Mutating a nanobody against a core-binding domain protein

The starting design is a 119-residue nanobody modelled against a core-binding (CB) domain-containing protein from Peptococcaceae. It sits on a largely helical surface and touches it with all three of its binding loops, CDR1, CDR2 and CDR3. The structures and binding effects described here may be plausible, but all are predictions and none has been measured.

Target sequence: MRASYKKYPEMLVNQLLDQLSDIARQSRAGWVKTRRVRYHQVKPFIHFLGSRFRLKDIRDIQPMHVQAYIKYRLENEKVSDKTVFTDISTIRFWHRQIPMRRYLIPINKLLLGELLLNGQEFRQKW

Starting nanobody: QVQLVESGGGLVQAGGSLRLSCAASGSISRILKMGWYRQAPGKQRELVAAIVLKIDIYYADSVKGRFTISRDNAKNTVYLQMNSLKPGDTAVYYCNLLILRRGEFYDYWGQGTQVTVSS

A model of the two together, with the target as the first chain:
Amino acid sequence: MRASYKKYPEMLVNQLLDQLSDIARQSRAGWVKTRRVRYHQVKPFIHFLGSRFRLKDIRDIQPMHVQAYIKYRLENEKVSDKTVFTDISTIRFWHRQIPMRRYLIPINKLLLGELLLNGQEFRQKW
Amino acid sequence: QVQLVESGGGLVQAGGSLRLSCAASGSISRILKMGWYRQAPGKQRELVAAIVLKIDIYYADSVKGRFTISRDNAKNTVYLQMNSLKPGDTAVYYCNLLILRRGEFYDYWGQGTQVTVSS
Repeated sequence: MRASYKKYPEMLVNQLLDQLSDIARQSRAGWVKTRRVRYHQVKPFIHFLGSRFRLKDIRDIQPMHVQAYIKYRLENEKVSDKTVFTDISTIRFWHRQIPMRRYLIPINKLLLGELLLNGQEFRQKW
Repeated sequence: QVQLVESGGGLVQAGGSLRLSCAASGSISRILKMGWYRQAPGKQRELVAAIVLKIDIYYADSVKGRFTISRDNAKNTVYLQMNSLKPGDTAVYYCNLLILRRGEFYDYWGQGTQVTVSS
């Protein structure tokens, strides 16, 4: 079990990366060089999905996964606020190209608002 | 660690203006949000305006076009300019600061400042 657990997250990450690679090969969005840069920029998010959420299928990416990743990135003091917005933009670029995706990722106002604003309102009842 | 000092509340005639200020001091790490909430008697506290990640600005629908939030990053100070005030804007206004420290979100609140709008 313990040895299998350590390999299981790595296997899921590789499975997700293979799914993304298939999308990237079929993509005609933007310039080839830009797609290559964005592919490398999204890999940390894919790693996060496999490691943190044990996701098996990129079609199952949900707003809560993106919100969790935003929080994770904000915890790193070397990651600027602008970089976080670039992270979101890169995630959207690839997410829009996933065939038969099961969820939509809302606009930043709702995505960040749910993360940073709505939690405030719920806490005030305690 | 963190102290919030609010100023600028008071009594004003309908149609008038007020400017609220909130200065944050102390052990301030990464700021995620600076904002204003209000609570009228018998009502739940509600968001009025917020600046998120220095860039995104949110307003309650009831104040759009009348209120303007701004900040002075050098002073860690947030302002709320309130124009065309209505009796329905009467409430205690609270300054809010949300910070990220060592992987956790921490909320800080001011003591509140009364805004009263008379007919």

Residues are numbered sequentially along each chain, not by an antibody scheme. In CDR1, Arg30 forms a salt bridge with target Asp81 and hydrogen bonds to the target backbone, while Lys33 reaches target Leu116 and Leu117. In CDR2, Val52 lies against those same leucines, Leu53, Ile55 and Asp56 gather around target Phe85, and Tyr58 rests on target Lys109 and Leu117. In CDR3, Leu100 meets target Glu75, Phe105 meets target Lys71, and Asp107 pairs with target Arg123. Each round mutates the baseline, meaning the best design so far, and is judged against it.

What does R30L do in the nanobody's CDR1? It is predicted to weaken binding, so the starting design remains the baseline. Arg30 pairs with target Asp81 and hydrogen bonds to the backbone of target Leu74, Asn76 and Val79. A leucine side chain can do neither, which probably explains the loss. The mutant cannot be placed reliably on the target, so its own contacts are unknown.

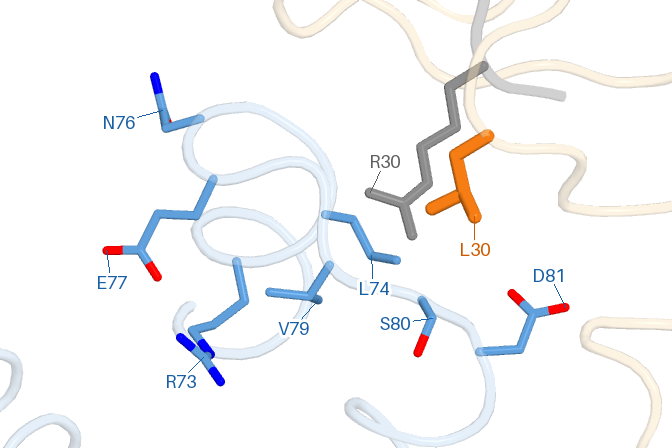
R30L is shown near target Leu74, Asn76, Val79 and Asp81, with the old side chain in gray, the new one in orange and target residues in blue. The close-ups each come from a single predicted structure, whose polar contacts are dashed; only those that persist from model to model count as bonds in the text.

How does F105E fare in CDR3? The calculation disfavors it, and it is dropped. Phe105 lies against target Lys71, so a glutamate might seem a natural partner, yet no dependable binding geometry emerges. One reading is that the site needs a broad nonpolar surface more than an opposite charge, since much of a lysine side chain is hydrocarbon.

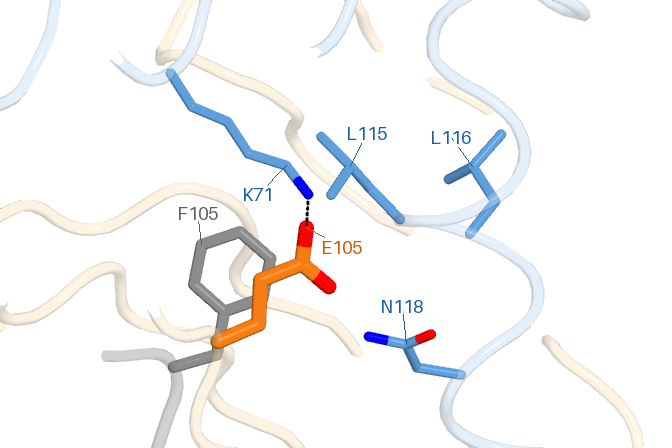
F105E is shown with target Lys71, Leu115 and Leu116.

What if CDR1 takes a small polar residue, through R30S? This variant ranks lower than the baseline and is set aside. Serine can form hydrogen bonds, but it is uncharged and probably too short to link target Asp81 with the nearby backbone as arginine does. Where the mutant would sit is uncertain.

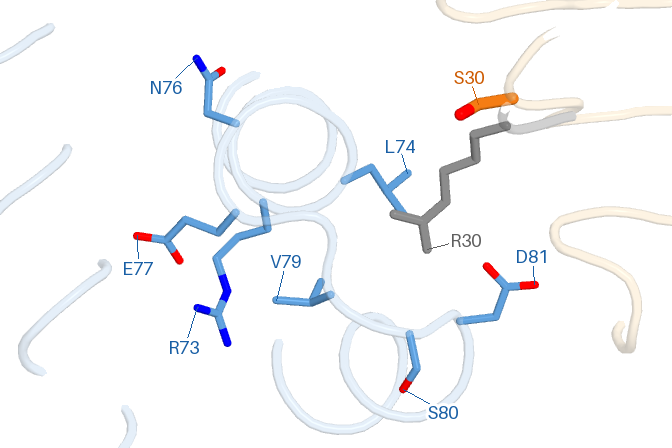
R30S appears beside target Leu74, Asn76, Val79 and Asp81.

What comes of enlarging the CDR3 ring with F105W? The mutation is predicted to strengthen binding, and this design becomes the baseline. Trp105 keeps the contact with target Lys71, extends to target Leu115, Leu116 and Arg123, and hydrogen bonds to target Glu75. Its indole offers more surface than a phenyl ring, along with an NH donor. Together with the glutamate result, this suggests that the position rewards aromatic coverage.

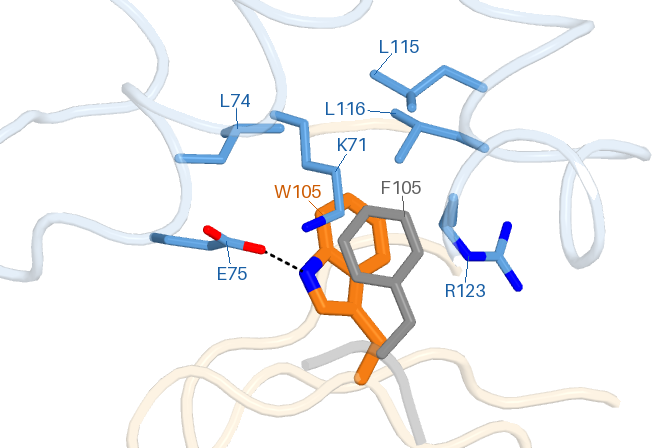
F105W is shown among target Lys71, Glu75, Leu115, Leu116 and Arg123.

How do D56Y and Y58V act together in CDR2? Predicted binding is essentially unchanged, and neither is adopted in this round. Where Asp56 touches only target Phe85, Tyr56 also lies against target Asn108, Lys109 and Leu112 and hydrogen bonds to Asn108. Val58 retains the contacts of Tyr58 with target Lys109 and Leu117, and the nanobody's framework residue Leu47 now reaches Leu117 too. A gain at one position may offset a loss at the other, but the contacts alone do not explain the tie.

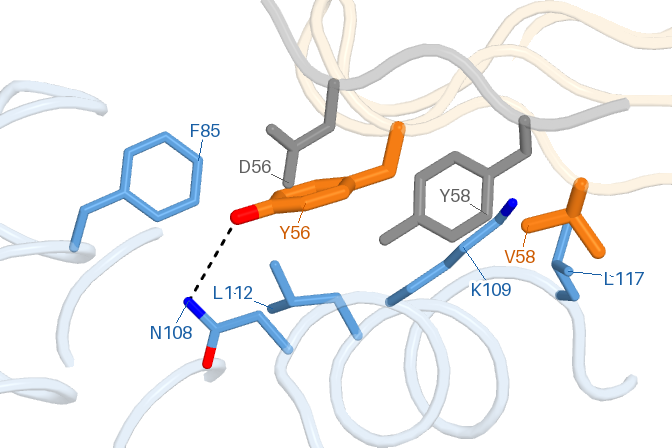
D56Y and Y58V are drawn with target Phe85, Asn108, Lys109, Leu112 and Leu117.

What is the effect of L53Q in CDR2? The mutant is a far poorer predicted binder and is discarded. In the baseline, Leu53 sits among target Leu74, Asp81, Phe85 and Leu116, a mostly hydrophobic group. The mutant has no trustworthy placement, but a likely cost is burying a polar amide where few partners can replace its hydrogen bonds to water.

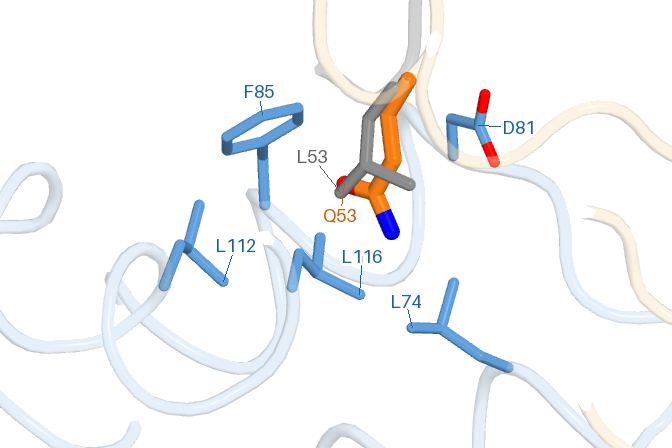
L53Q is laid onto the baseline pose beside target Leu74, Asp81, Phe85 and Leu116.

How does an amide do in CDR1, with R30N? It is strongly disfavored by the calculation, so the arginine stays. In the current baseline, Arg30 rests on target Leu74, bonds to the backbone of Leu74 and Val79, and pairs with Asp81. Asparagine can donate hydrogen bonds but lacks both the reach and the charge, which may be why the model finds no convincing fit.

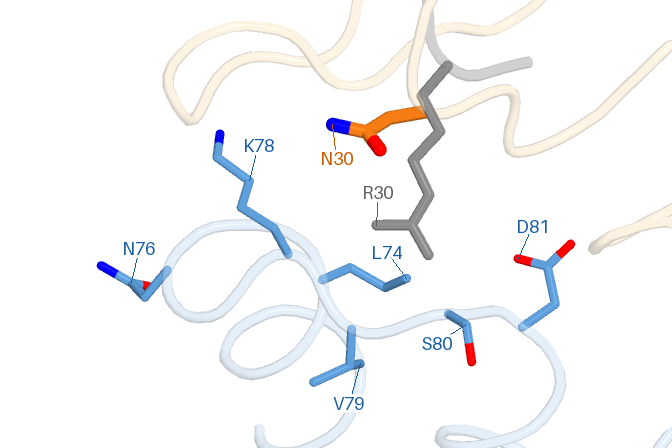
R30N is shown near target Leu74, Val79 and Asp81.

What happens when V52F and L53W put neighboring aromatics into CDR2? The pair is predicted to impair binding and is not kept. Val52 touches target Leu116 and Leu117, next to the hydrophobic patch that holds the nanobody's Leu53. Both replacements are nonpolar but much bulkier, so crowding is a reasonable guess. The resulting complex is too uncertain to confirm this, and the loss cannot be assigned to either mutation.

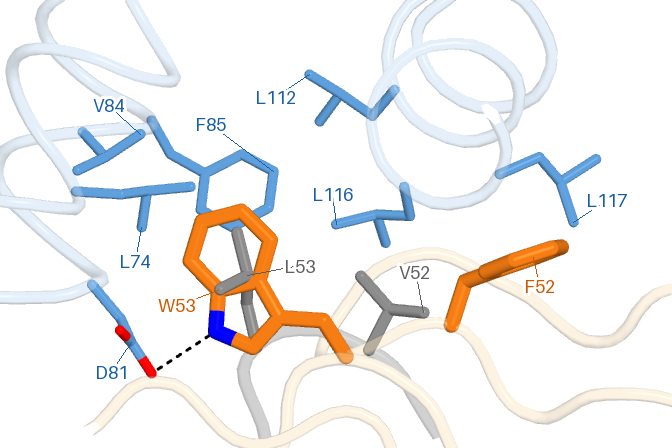
V52F and L53W appear with target Leu74, Phe85, Leu112, Leu116 and Leu117.

Where does the combination of R30M and L53P land? It ranks far lower, leaving the baseline as it is. Methionine is long but cannot reproduce the polar bonds of Arg30 to target Asp81 and the nearby backbone. Proline removes the leucine's reach toward target Phe85 and also constrains the loop. Either could be responsible, and no reliable pose is available to separate them.

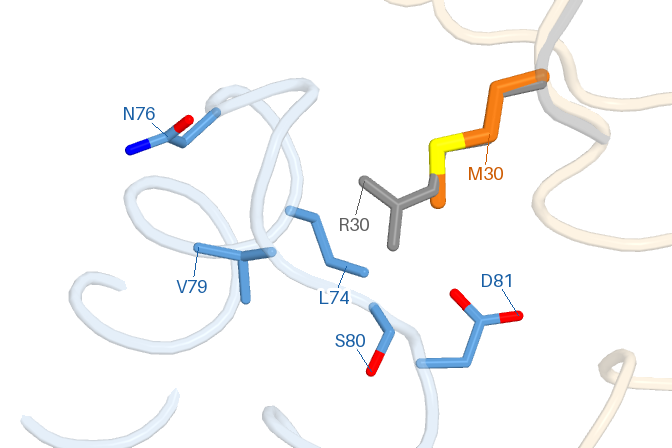
R30M is superimposed on the baseline pose near target Leu74, Val79 and Asp81.

What about R30I together with Y58F? Binding is predicted to weaken sharply, and both are dropped. Isoleucine cannot form the salt bridge to target Asp81, whereas phenylalanine preserves the ring that Tyr58 sets against target Lys109 and Leu117. The earlier single mutations make position 30 the likelier cause, but the mutant's placement is unresolved and the effect of Y58F alone is unknown.

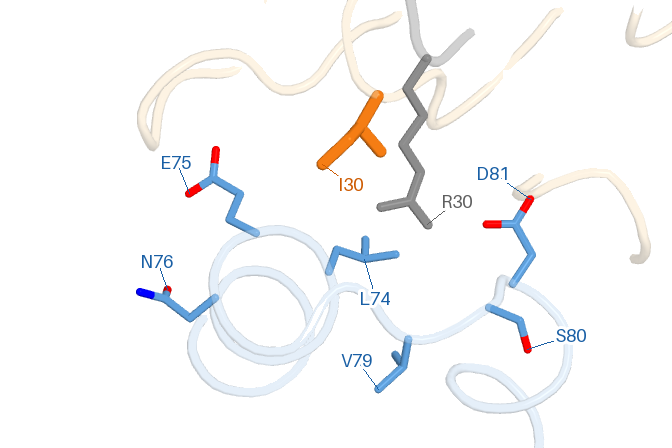
R30I is drawn beside target Leu74, Val79 and Asp81.

And if R30I is paired with L32S, also in CDR1? This design is a much poorer predicted binder and is not carried forward. Besides giving up the arginine's bonds, it puts a small polar residue where Leu32 touches target Leu116. The nanobody may thus lose both a polar anchor and some hydrophobic support, though without a settled pose their shares cannot be judged.

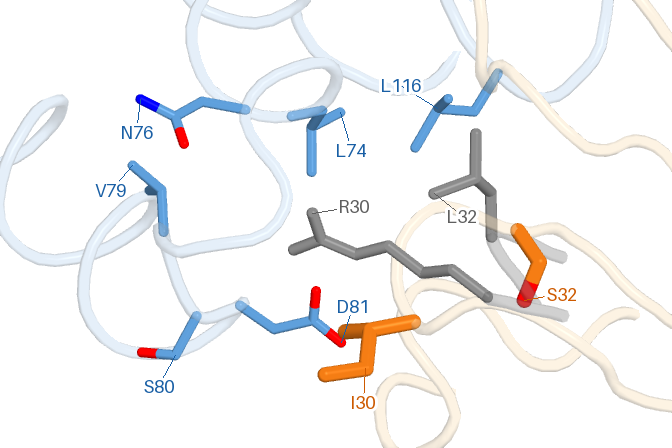
R30I and L32S are laid onto the baseline pose with target Leu74, Val79, Asp81 and Leu116.

How does L100W play out in CDR3? It ranks about level with the baseline, which keeps its leucine. Both side chains lie against target Glu75, and the larger one finds no additional partner. Tryptophan at nanobody position 105 reaches new target residues, so the comparison suggests that bulk helps only where there is more surface to cover.

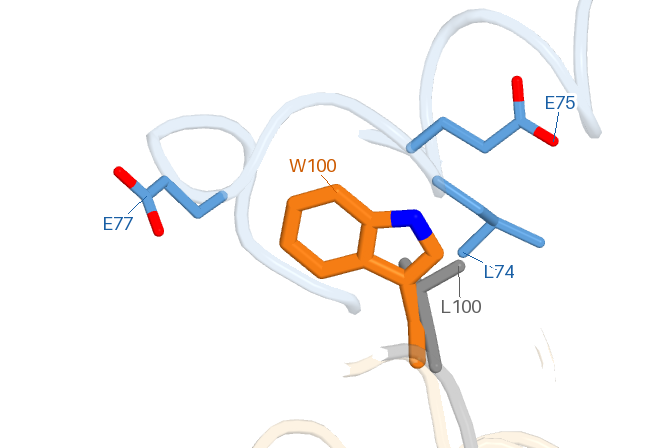
L100W is shown next to target Leu74, Glu75 and Glu77.

What follows from combining R30T and L53M? The calculation heavily disfavors the pair, and the baseline stands. Threonine is short and neutral, ill suited to replace arginine at target Asp81. Methionine is a milder substitute for the leucine beside target Phe85, but its own effect cannot be read here, because it arrives with a change at a sensitive position and the complex is poorly defined.

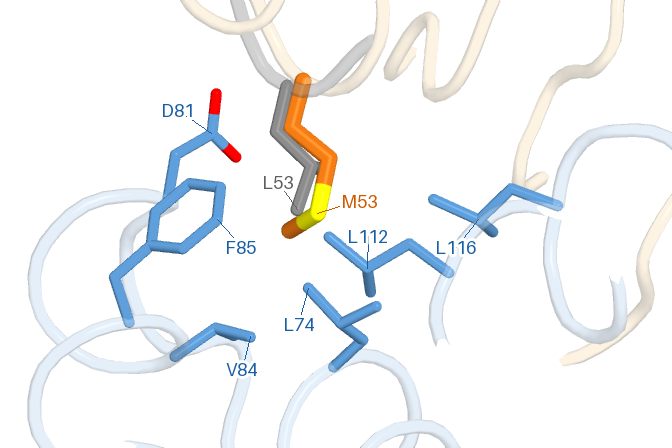
L53M appears among target Leu74, Asp81, Phe85, Leu112 and Leu116.

What does V52W do on its own in CDR2? It is predicted to impair binding severely and is rejected. The compact Val52 fits against target Leu116 and Leu117, while the tryptophan variant yields no credible arrangement. This agrees with the round that included V52F, and suggests that there is little room here even for a hydrophobic ring.

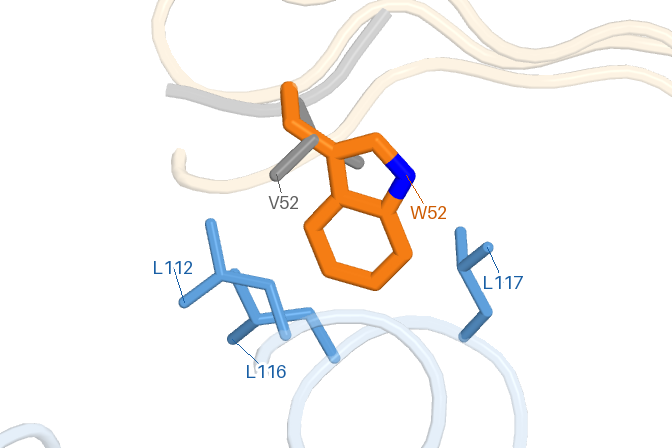
V52W is overlaid on the baseline pose near target Leu112, Leu116 and Leu117.

How does the design respond to D107Q in CDR3? It ranks far lower, so the aspartate is retained. Asp107 forms a salt bridge with target Arg123. Glutamine is longer and neutral, and the mutant cannot be positioned with any assurance. Loss of the charge pair is the simplest explanation, although the change in length could also matter.

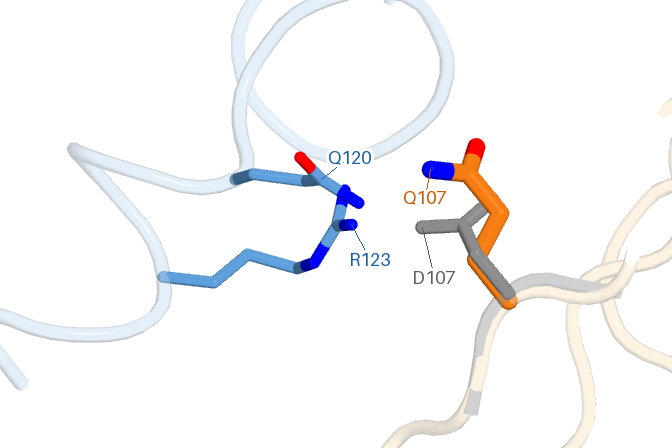
D107Q is placed on the baseline pose beside target Gln120 and Arg123.

What results from trimming a CDR2 side chain with I55V? The calculation has no clear preference, and the baseline keeps Ile55. Valine still touches target Phe85, and a backbone hydrogen bond appears between nanobody Ile57 and target Lys109. Either branched hydrophobic residue seems able to supply the contact with the ring.

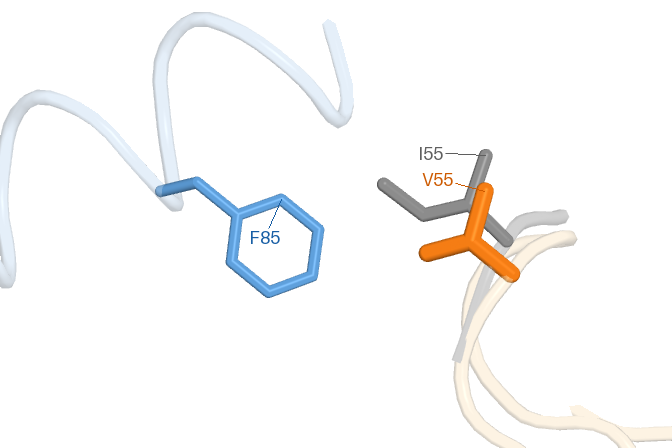
I55V is shown against target Phe85.

How do K54F and Y58R fare as a pair in CDR2? Predicted binding stays about the same, and neither is kept. Lys54 forms a salt bridge with target Asp81, which Phe54 only grazes. Arg58 stays against target Lys109 and hydrogen bonds to the backbone of Asn108 and Lys109, but lacks the tyrosine's contact with target Leu117. The gains and losses may cancel, or each may be small.

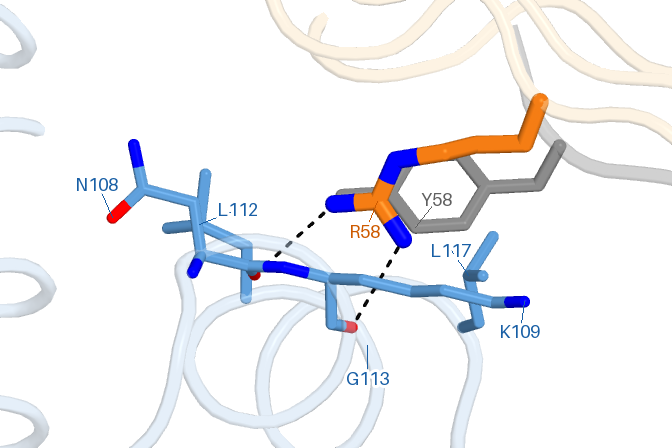
Y58R is drawn with target Asn108, Lys109, Gly113 and Leu117.

What happens when D56Y in CDR2 is joined by R101K in CDR3? The result is a far better predicted binder and becomes the baseline. Tyr56 again extends from target Phe85 to Asn108, Lys109 and Leu112, with a hydrogen bond to Asn108. Nanobody Ile57 gains a backbone hydrogen bond to target Lys109, and nanobody Tyr58 bonds to the backbone of target Gly113, while nanobody Leu53 loses touch with target Asp81. Neither arginine nor lysine at position 101 makes a lasting contact with the target.

The contacts point toward Tyr56, perhaps working with the Tyr58 that is absent from the earlier D56Y and Y58V pairing. Neither D56Y nor R101K is tested alone, however, so an indirect contribution from Lys101 remains possible and the credit belongs to the pair.

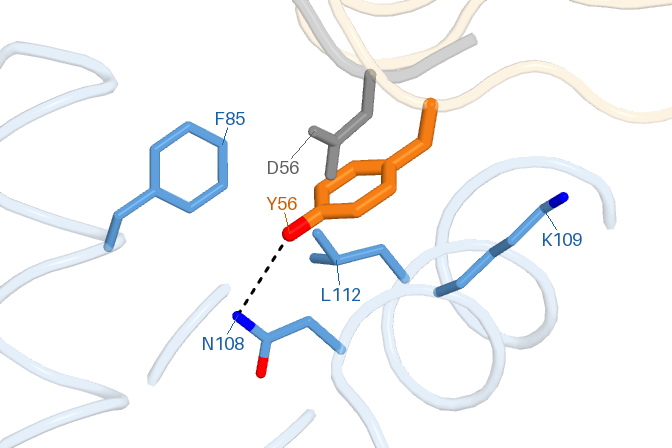
D56Y is shown with target Phe85, Asn108, Lys109 and Leu112.

The best design overall carries D56Y, R101K and F105W. It ranks far higher than the starting nanobody, and its interface is modelled with confidence.

Final nanobody: QVQLVESGGGLVQAGGSLRLSCAASGSISRILKMGWYRQAPGKQRELVAAIVLKIYIYYADSVKGRFTISRDNAKNTVYLQMNSLKPGDTAVYYCNLLILKRGEWYDYWGQGTQVTVSS

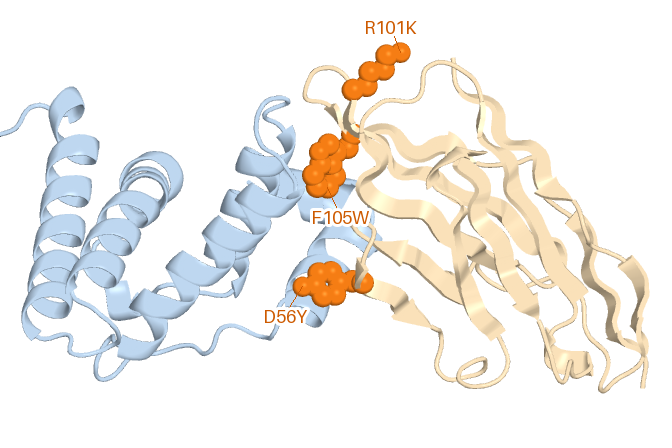
The whole final complex is shown with the target in pale blue, the nanobody in pale orange and the side chains changed by D56Y, R101K and F105W as orange spheres.

Against this target, the predictions favor a closely fitted hydrophobic center supported by charged anchors. Nanobody position 30 calls for arginine, which can pair with target Asp81 while bonding to the backbone of Leu74 and Val79; every variant that replaces it ranks lower. Position 107 does best with its aspartate, facing target Arg123. In the center, the favored side chains are aliphatic and modest in size, with Val52 against target Leu116 and Leu117, and Leu53 against target Phe85, Leu112 and Leu116.

Large aromatics are favored where they reach additional target surface. Trp105 spans target Lys71, Leu115, Leu116 and Arg123, and is the only gain traced to a single mutation. Tyr56 covers target Phe85, Asn108, Lys109 and Leu112, and is favored in the company of nanobody Tyr58 and Lys101. Valine at 55, tryptophan at 100 and the pairing of Phe54 with Arg58 are tolerated without predicted benefit. The calculations argue against neutral replacements at nanobody positions 30 and 107, bulky rings at 52, a polar amide at 53 and an acidic side chain at 105.